# A nanobody against a DUF2384 domain

A phenylalanine on a helix near the target's C-terminus sits in the middle of this binding site, with a leucine-rich loop to one side and the N-terminal strand to the other. The target is a DUF2384 domain-containing protein from Microbacteriaceae, and the binder is a nanobody.

Target: MDVVEYGSWRRAGDEARELTIAQIATRRREVLGVRLVAYIGGEGTTSVVGAWVEGRAVPSADSDARLRTAFHALGILLERWDAVTIQSWFKGMNPLLGDVSPSRFLRERAPEAASDVLVAARFAMIS

Starting binder: QVQLQESGGGLVQAGGSLRLSCAASGRTSSIDAVAWFRQTPGKEREFVAAILLSSGRTLYADSVKGRLTISRGNAKNTVSLQMNVLKPDDTAVYYCAALVDTDDYGAIYWGQGTQVTVSS

Predicted structure:
Amino acid sequence: MDVVEYGSWRRAGDEARELTIAQIATRRREVLGVRLVAYIGGEGTTSVVGAWVEGRAVPSADSDARLRTAFHALGILLERWDAVTIQSWFKGMNPLLGDVSPSRFLRERAPEAASDVLVAARFAMIS
Amino acid sequence: QVQLQESGGGLVQAGGSLRLSCAASGRTSSIDAVAWFRQTPGKEREFVAAILLSSGRTLYADSVKGRLTISRGNAKNTVSLQMNVLKPDDTAVYYCAALVDTDDYGAIYWGQGTQVTVSS
Repeated sequence: MDVVEYGSWRRAGDEARELTIAQIATRRREVLGVRLVAYIGGEGTTSVVGAWVEGRAVPSADSDARLRTAFHALGILLERWDAVTIQSWFKGMNPLLGDVSPSRFLRERAPEAASDVLVAARFAMIS
Repeated sequence: QVQLQESGGGLVQAGGSLRLSCAASGRTSSIDAVAWFRQTPGKEREFVAAILLSSGRTLYADSVKGRLTISRGNAKNTVSLQMNVLKPDDTAVYYCAALVDTDDYGAIYWGQGTQVTVSS
């Protein structure tokens, strides 16, 4: 049995670690939309996303970690999916995540546990 | 790189049980999840079950829910698939797969497969 390699998965991980949150928010706001970005970050309003993009505010450590995990998952999914499909995946119930959506899972769990979303994203690319 | 070896397959009567095992060697610390797939001739591989190694969370295909159980095995770097109340439709080659995140690539490694045959 051979191996199947996904170069885009490594690039997604590197970018999620290396970019500033402003850079991440700028690149991904167009794909996920400001409502989903704010929701995943655990903040109360969508106006905060603009502040992050413009460098006028810094998200909390937990918000930063959640957003970086979402950005990583997005990069994995872009291997095969367009924005509409990716948004639907983030909003839809996911059995691997205990029948909650990836966006809800990211919002509600400690950042250390959010890595399950990355595994779910990889499974979506091979299913 | 990671090598996977399945074992435990064989011939069993309908209603019987088998326990499959998947042993991983090599860079096993980078394995995030292990899954079982199965394949009959002429068809694409079908997802059966998965376990996330960090949390222990599991996922099952609807066709096997309640009959099959994926778990960490007793031996280090081993994942097991307990298969109960087997049906002829469960006849297939069963493959384990490891989802691995390497420094350079995300990758999926596949084992060689083990045959399960369920007779009526």

Nothing here has been made or assayed, so all structures and binding effects are predictions. Nanobody numbering is sequential rather than an antibody scheme. Each design adds script-chosen substitutions to the incumbent, the best binder so far, and is compared with it.

## CDR2 and CDR3 around the site

S55G with A107V is predicted to make the binder bind worse. In the incumbent, CDR2 Ser55 grazes target Asp116, and CDR3 Ala107 rests against target Glu5. The variant has no reliable pose, so neither the more flexible glycine nor the branched valine can be singled out. Both are dropped.

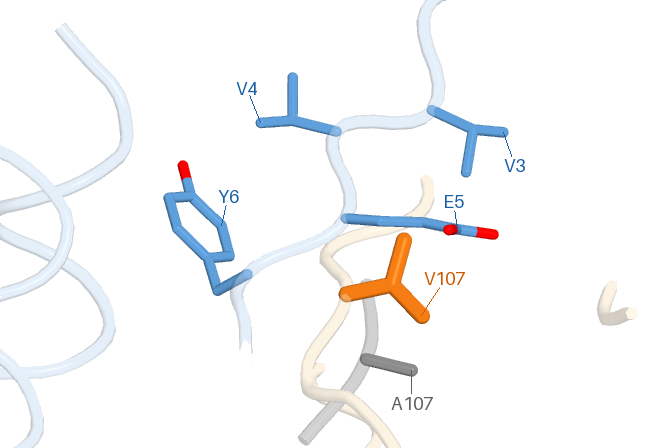
A107V beside target Val3, Val4, Glu5 and Tyr6, with the old side chain gray, the new one orange and target residues blue. These views use one predicted model apiece and draw its polar contacts as dashes; a bond that most other predictions lack is treated as absent in the text.

L52D with L59W is computed to be unfavorable. Both leucines lie in CDR2, Leu52 against target Leu96, Asp116 and Val119, and Leu59 against target Pro95 and Leu96. No dependable pose emerges, and the incumbent stays. Aspartate may bring a charge too close to target Asp116, or tryptophan may crowd the loop.

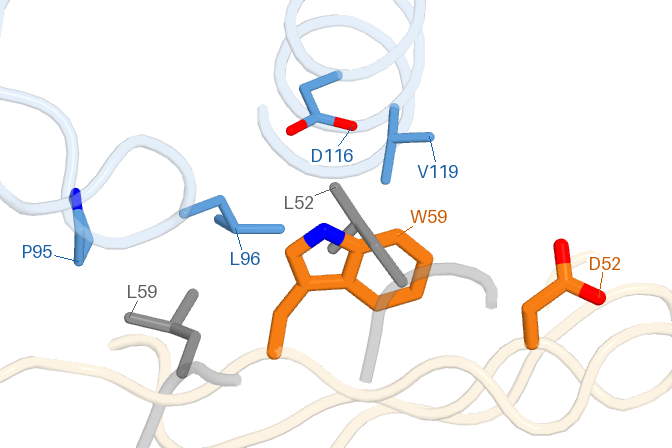
L52D and L59W with target Pro95, Leu96, Asp116 and Val119.

For D101T, we'd expect binding on par with the incumbent's. CDR3 Asp101 forms a salt bridge with target Arg122, which threonine only brushes. The backbone of binder Val100 gains a hydrogen bond to that arginine, while backbone bonds to target Arg10 and Val4 disappear. The salt bridge seems dispensable, but the substitution is not kept.

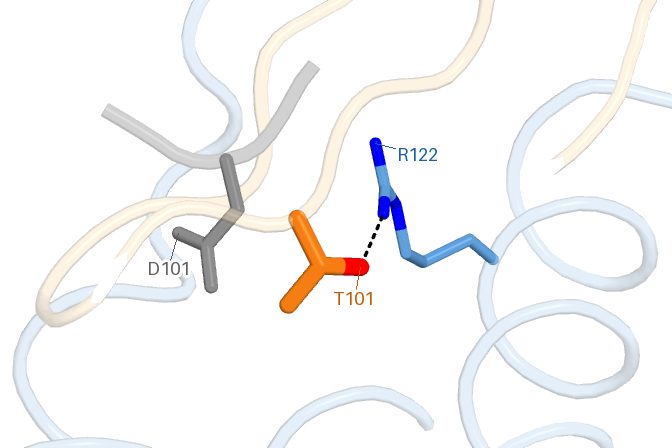
D101T beside target Arg122.

With A107L, the predicted strength of binding grows. Alanine meets only target Glu5, whereas leucine also reaches Val3, plausibly covering more nonpolar surface on the strand. Binder Leu99 picks up target Tyr6 and Ile126, and binder Asp101 trades its salt bridge for a hydrogen bond to Tyr6. This design becomes the incumbent.

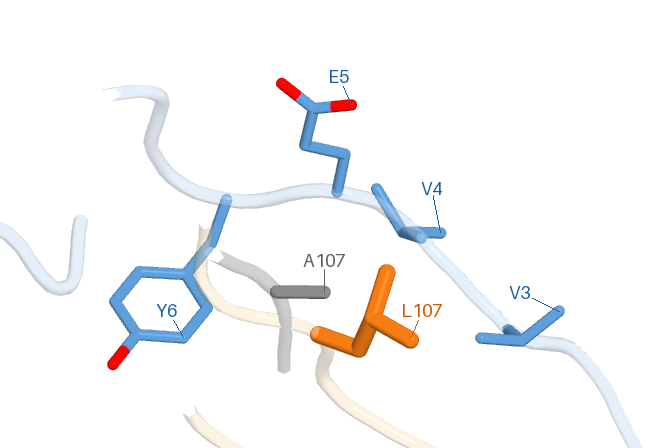
A107L along target Val3, Val4, Glu5 and Tyr6.

## The Leu96 loop and the Arg10 helix

For R57W with I108T, the predicted outcome is a large loss of affinity. CDR2 Arg57 lies along target Leu96, Leu97 and Gly98, near the like charge of target Arg109. CDR3 Ile108 pairs its backbone with target Val4 and leans on Tyr6. The variant cannot be placed with confidence and is discarded. A bulky ring at the loop or a smaller, polar residue at the strand could be responsible.

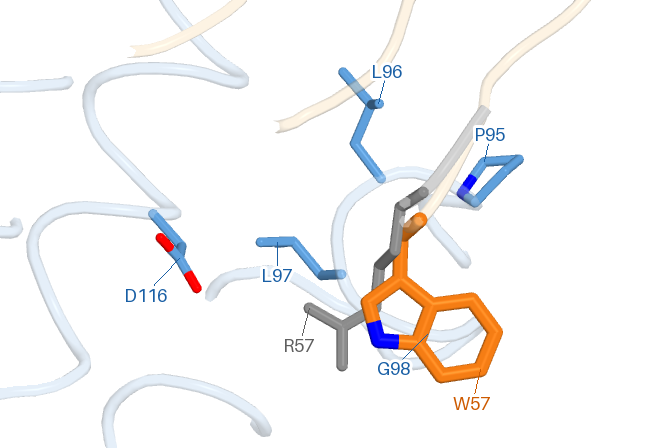
R57W with target Pro95, Leu96, Leu97, Gly98 and Asp116.

D104G makes the binder bind worse in the model. CDR3 Asp104 forms salt bridges with target Arg10 and Arg17 and backbone hydrogen bonds with Trp9 and Arg10. Of these, glycine retains only the bond to Trp9. Binder Asp101 swaps target Tyr6 for Arg122 again, but that apparently does not compensate. The incumbent stands.

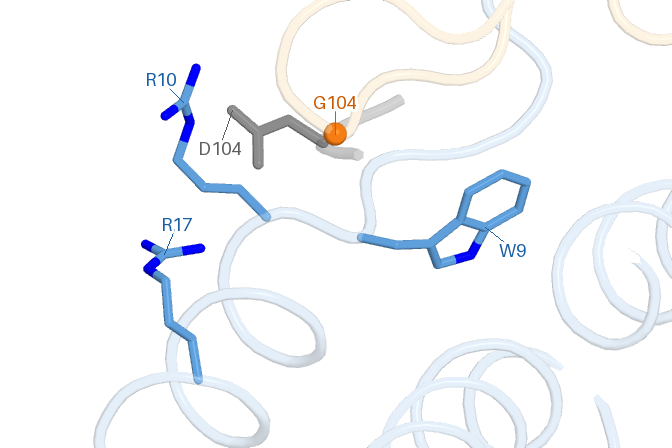
D104G near target Trp9, Arg10 and Arg17.

R57N with D104G is predicted to be favorable. Asn57 hydrogen-bonds to the backbone of target Leu96 and removes the positive charge near target Arg109. Gly104 again gives up the salt bridges, this time bonding through its backbone to target Arg122. Because D104G alone is computed to weaken binding, the gain points to asparagine, whose short, neutral amide seems to suit the loop. Both substitutions are carried forward.

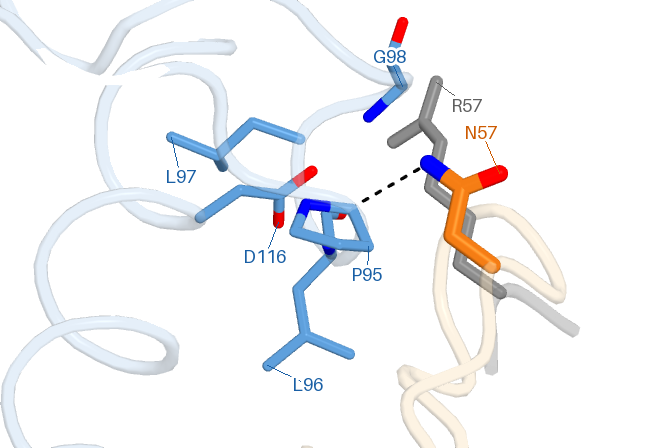
R57N with target Pro95, Leu96, Leu97, Gly98 and Asp116.

For Y105L, we'd expect about the same binding as the incumbent's. CDR3 Tyr105 lies against target Arg10 and hydrogen-bonds to Asp14 and Arg17. Leucine loses those bonds and settles on target Glu5 and Arg10. The bonds may be worth little where water can compete for them. Tyrosine stays.

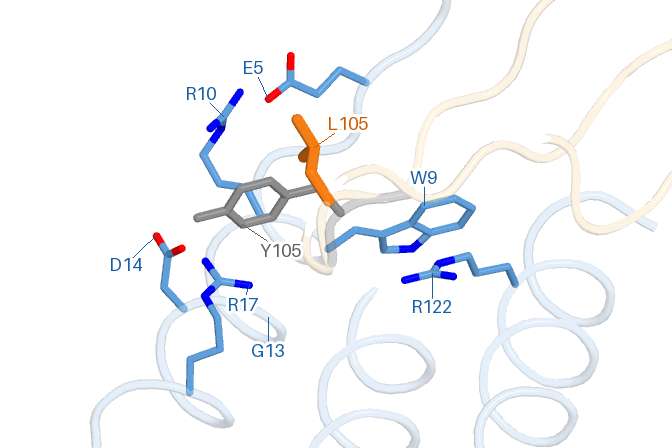
Y105L among target Glu5, Trp9, Arg10, Asp14, Arg17 and Arg122.

## The Phe123 helix and the N-terminal strand

With L99I and Y109F, the modelled strength of binding persists. In CDR3, Ile99 touches target Arg122, Phe123 and Ile126 as leucine does, and Phe109 meets target Val3 as tyrosine does. These conservative swaps preserve the nonpolar contacts, which probably explains the tie. Neither is adopted.

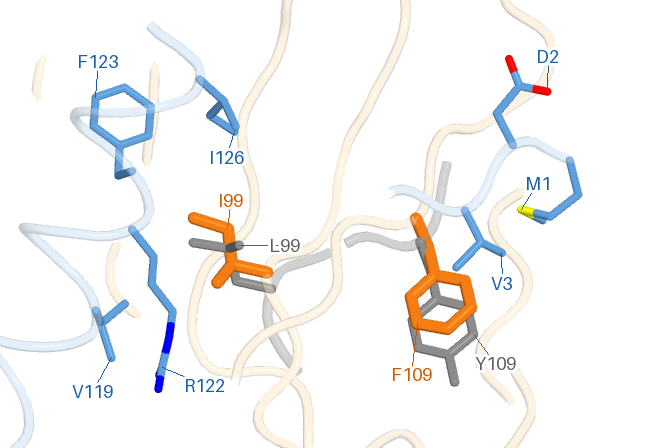
L99I and Y109F with target Val3, Arg122, Phe123 and Ile126.

For V34R with L52F, the prediction is a steep drop in affinity. CDR1 position 34 has no stable target contact as either residue. Phe52 keeps target Leu96 and Val119 but exchanges Asp116 for Ala120, while binder Leu99 and Gly104 lose target Arg122. Position 34 usually faces a nanobody's core, where arginine could disturb the fold, though the larger ring at 52 may also fit poorly. The pair is rejected.

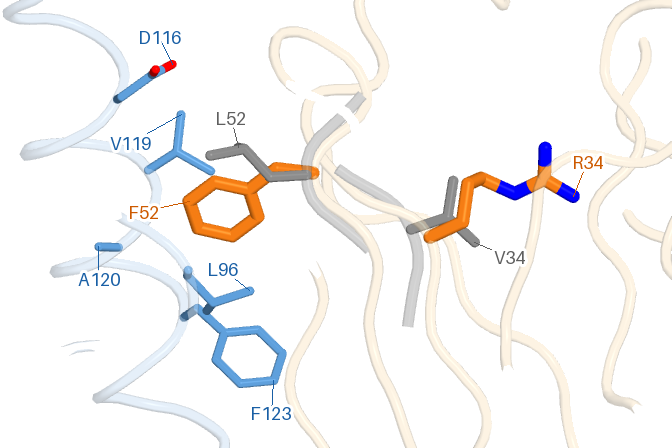
V34R and L52F with target Leu96, Asp116, Val119, Ala120 and Phe123.

I108L is predicted to make the binder bind better. Leucine keeps the backbone pairing with target Val4 and still touches Tyr6 and Ile126, but gives up isoleucine's packing against Val4 and Trp9. The contacts do not explain the gain, though moving the branch away from the backbone may ease the fit. This design is the new incumbent.

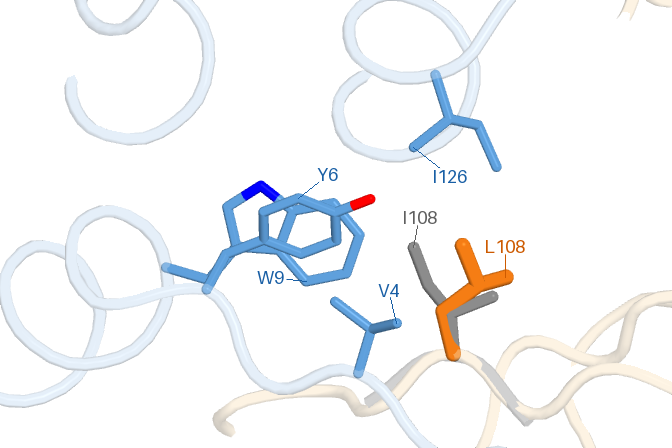
I108L among target Val4, Tyr6, Trp9 and Ile126.

D32T with A33G is favorable by computation. In CDR1, threonine meets target Val119 as aspartate does, but without putting a charge against a nonpolar side chain. Ala33 rests on target Phe123, whereas glycine only skims Phe123 and Val119. Framework Phe37 gains contact with target Ser127, perhaps because the binder settles differently. Both substitutions are kept, with their separate contributions unknown.

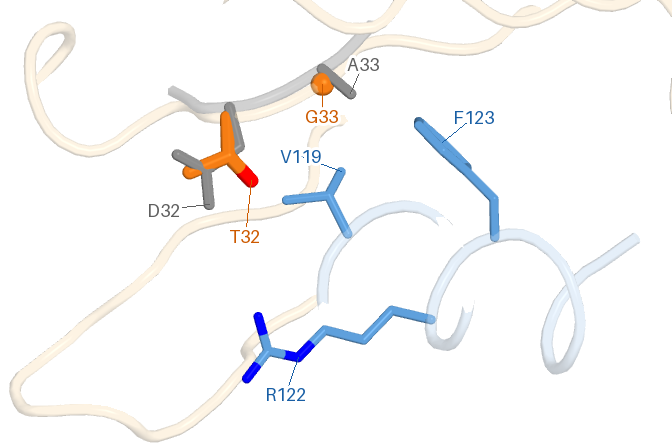
D32T and A33G beside target Val119, Arg122 and Phe123.

## The loops facing Arg17, Leu96 and Arg122

For D103G, we'd expect binding to match the incumbent's. CDR3 position 103 hydrogen-bonds to target Arg17 through its backbone, which glycine does too. The side chain appears to matter little, and the incumbent keeps its aspartate.

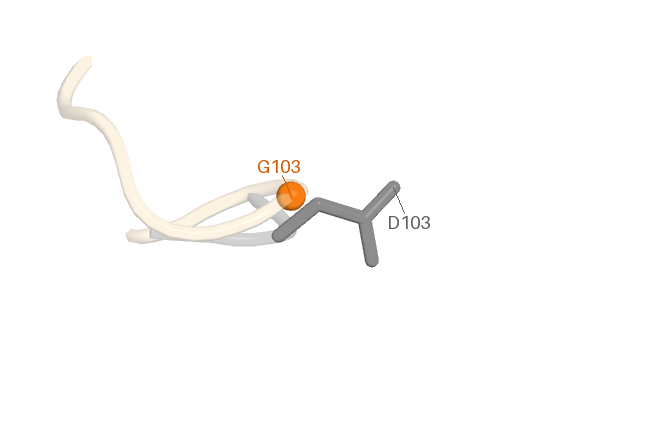
D103G, with no target residue near enough to be drawn.

With N57R and G106E, the predicted strength of binding shrinks. Arg57 gives up asparagine's hydrogen bond to target Leu96 and again approaches target Arg109. CDR3 Gly106 scarcely reaches target Trp9 and Arg122, while glutamate forms a salt bridge with Arg122. The loss fits the earlier preference for Asn57, although the glutamate could also contribute. Neither is retained.

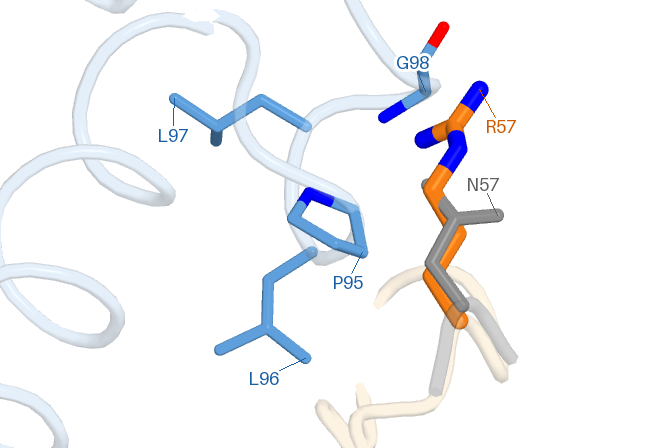
N57R along target Pro95, Leu96, Leu97 and Gly98.

For L99V with L108N, the predicted outcome is a large loss of affinity. Val99 keeps target Arg122 and Phe123 but no longer reaches Trp9. Asn108 loses the backbone pairing with target Val4 and hardly meets Ile126. Binder Leu107, Tyr109 and Trp110 also lose contacts with target Glu5, Val3 and Asp2, respectively, suggesting that the paired strands peel apart. The design is set aside.

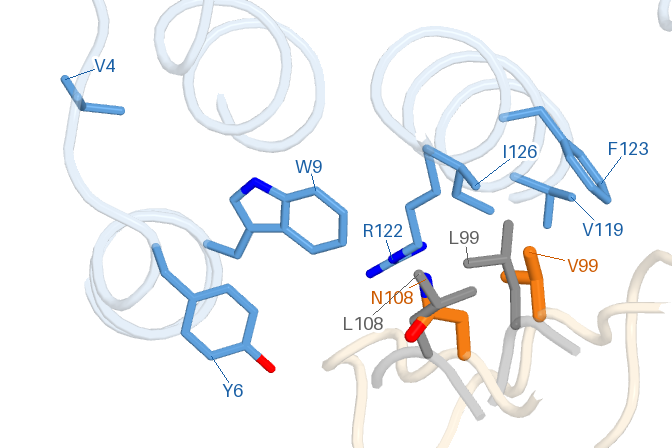
L99V and L108N with target Val4, Trp9, Arg122, Phe123 and Ile126.

T32E with I51P makes the binder bind far worse in the model. Glu32 keeps threonine's contact with target Val119 and adds a salt bridge to Arg122. CDR2 position 51 only grazes the target as either residue, and binder Phe37 loses target Ser127. Proline may distort the strand leading into CDR2, but its effect is not isolated. The incumbent is unchanged.

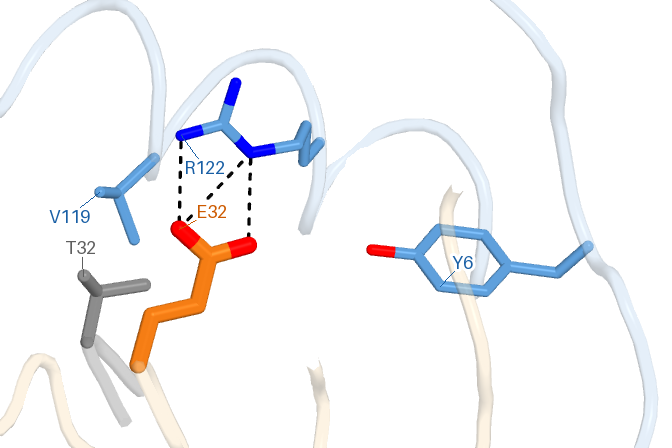
T32E with target Tyr6, Val119 and Arg122.

## The assembled complex

The best design carries D32T, A33G, R57N, D104G, A107L and I108L. It is predicted to bind far better than the starting nanobody, with a confidently modelled interface.

Final binder: QVQLQESGGGLVQAGGSLRLSCAASGRTSSITGVAWFRQTPGKEREFVAAILLSSGNTLYADSVKGRLTISRGNAKNTVSLQMNVLKPDDTAVYYCAALVDTDGYGLLYWGQGTQVTVSS

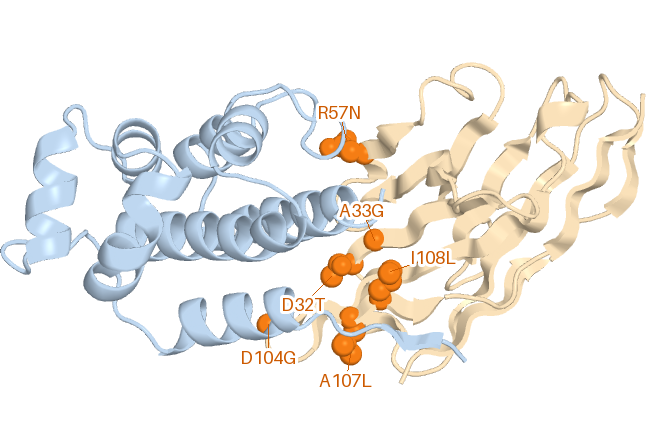
The final complex, with the target pale blue, the binder pale orange and side chains that differ from the start as orange spheres.

## What the target wants

The predictions favor a largely nonpolar face against the target's C-terminal helix. Binder Ala35, Ala50 and Leu99 surround target Phe123, Phe37 meets Ile126, and Thr32 and Leu52 cover Val119. At the target's Leu96 loop, they favor a neutral hydrogen-bonding asparagine at binder position 57, with leucines retained at 52 and 59.

Along the target's N-terminal strand, the models prefer leucine at binder positions 107 and 108 and tolerate tyrosine or phenylalanine at 109. The backbones of binder Leu108 and Trp110 pair with target Val4 and Asp2. Binder positions 101, 103 and 105 appear more forgiving.

The predictions argue against polar residues at 108, charge or extra bulk at 52, arginine at 34 and proline at 51, although each of these warnings comes from paired substitutions. They also disfavor removing binder Asp104 on its own. Salt bridges to target Arg122 are a poor guide, since designs that gain one can still be predicted to bind worse.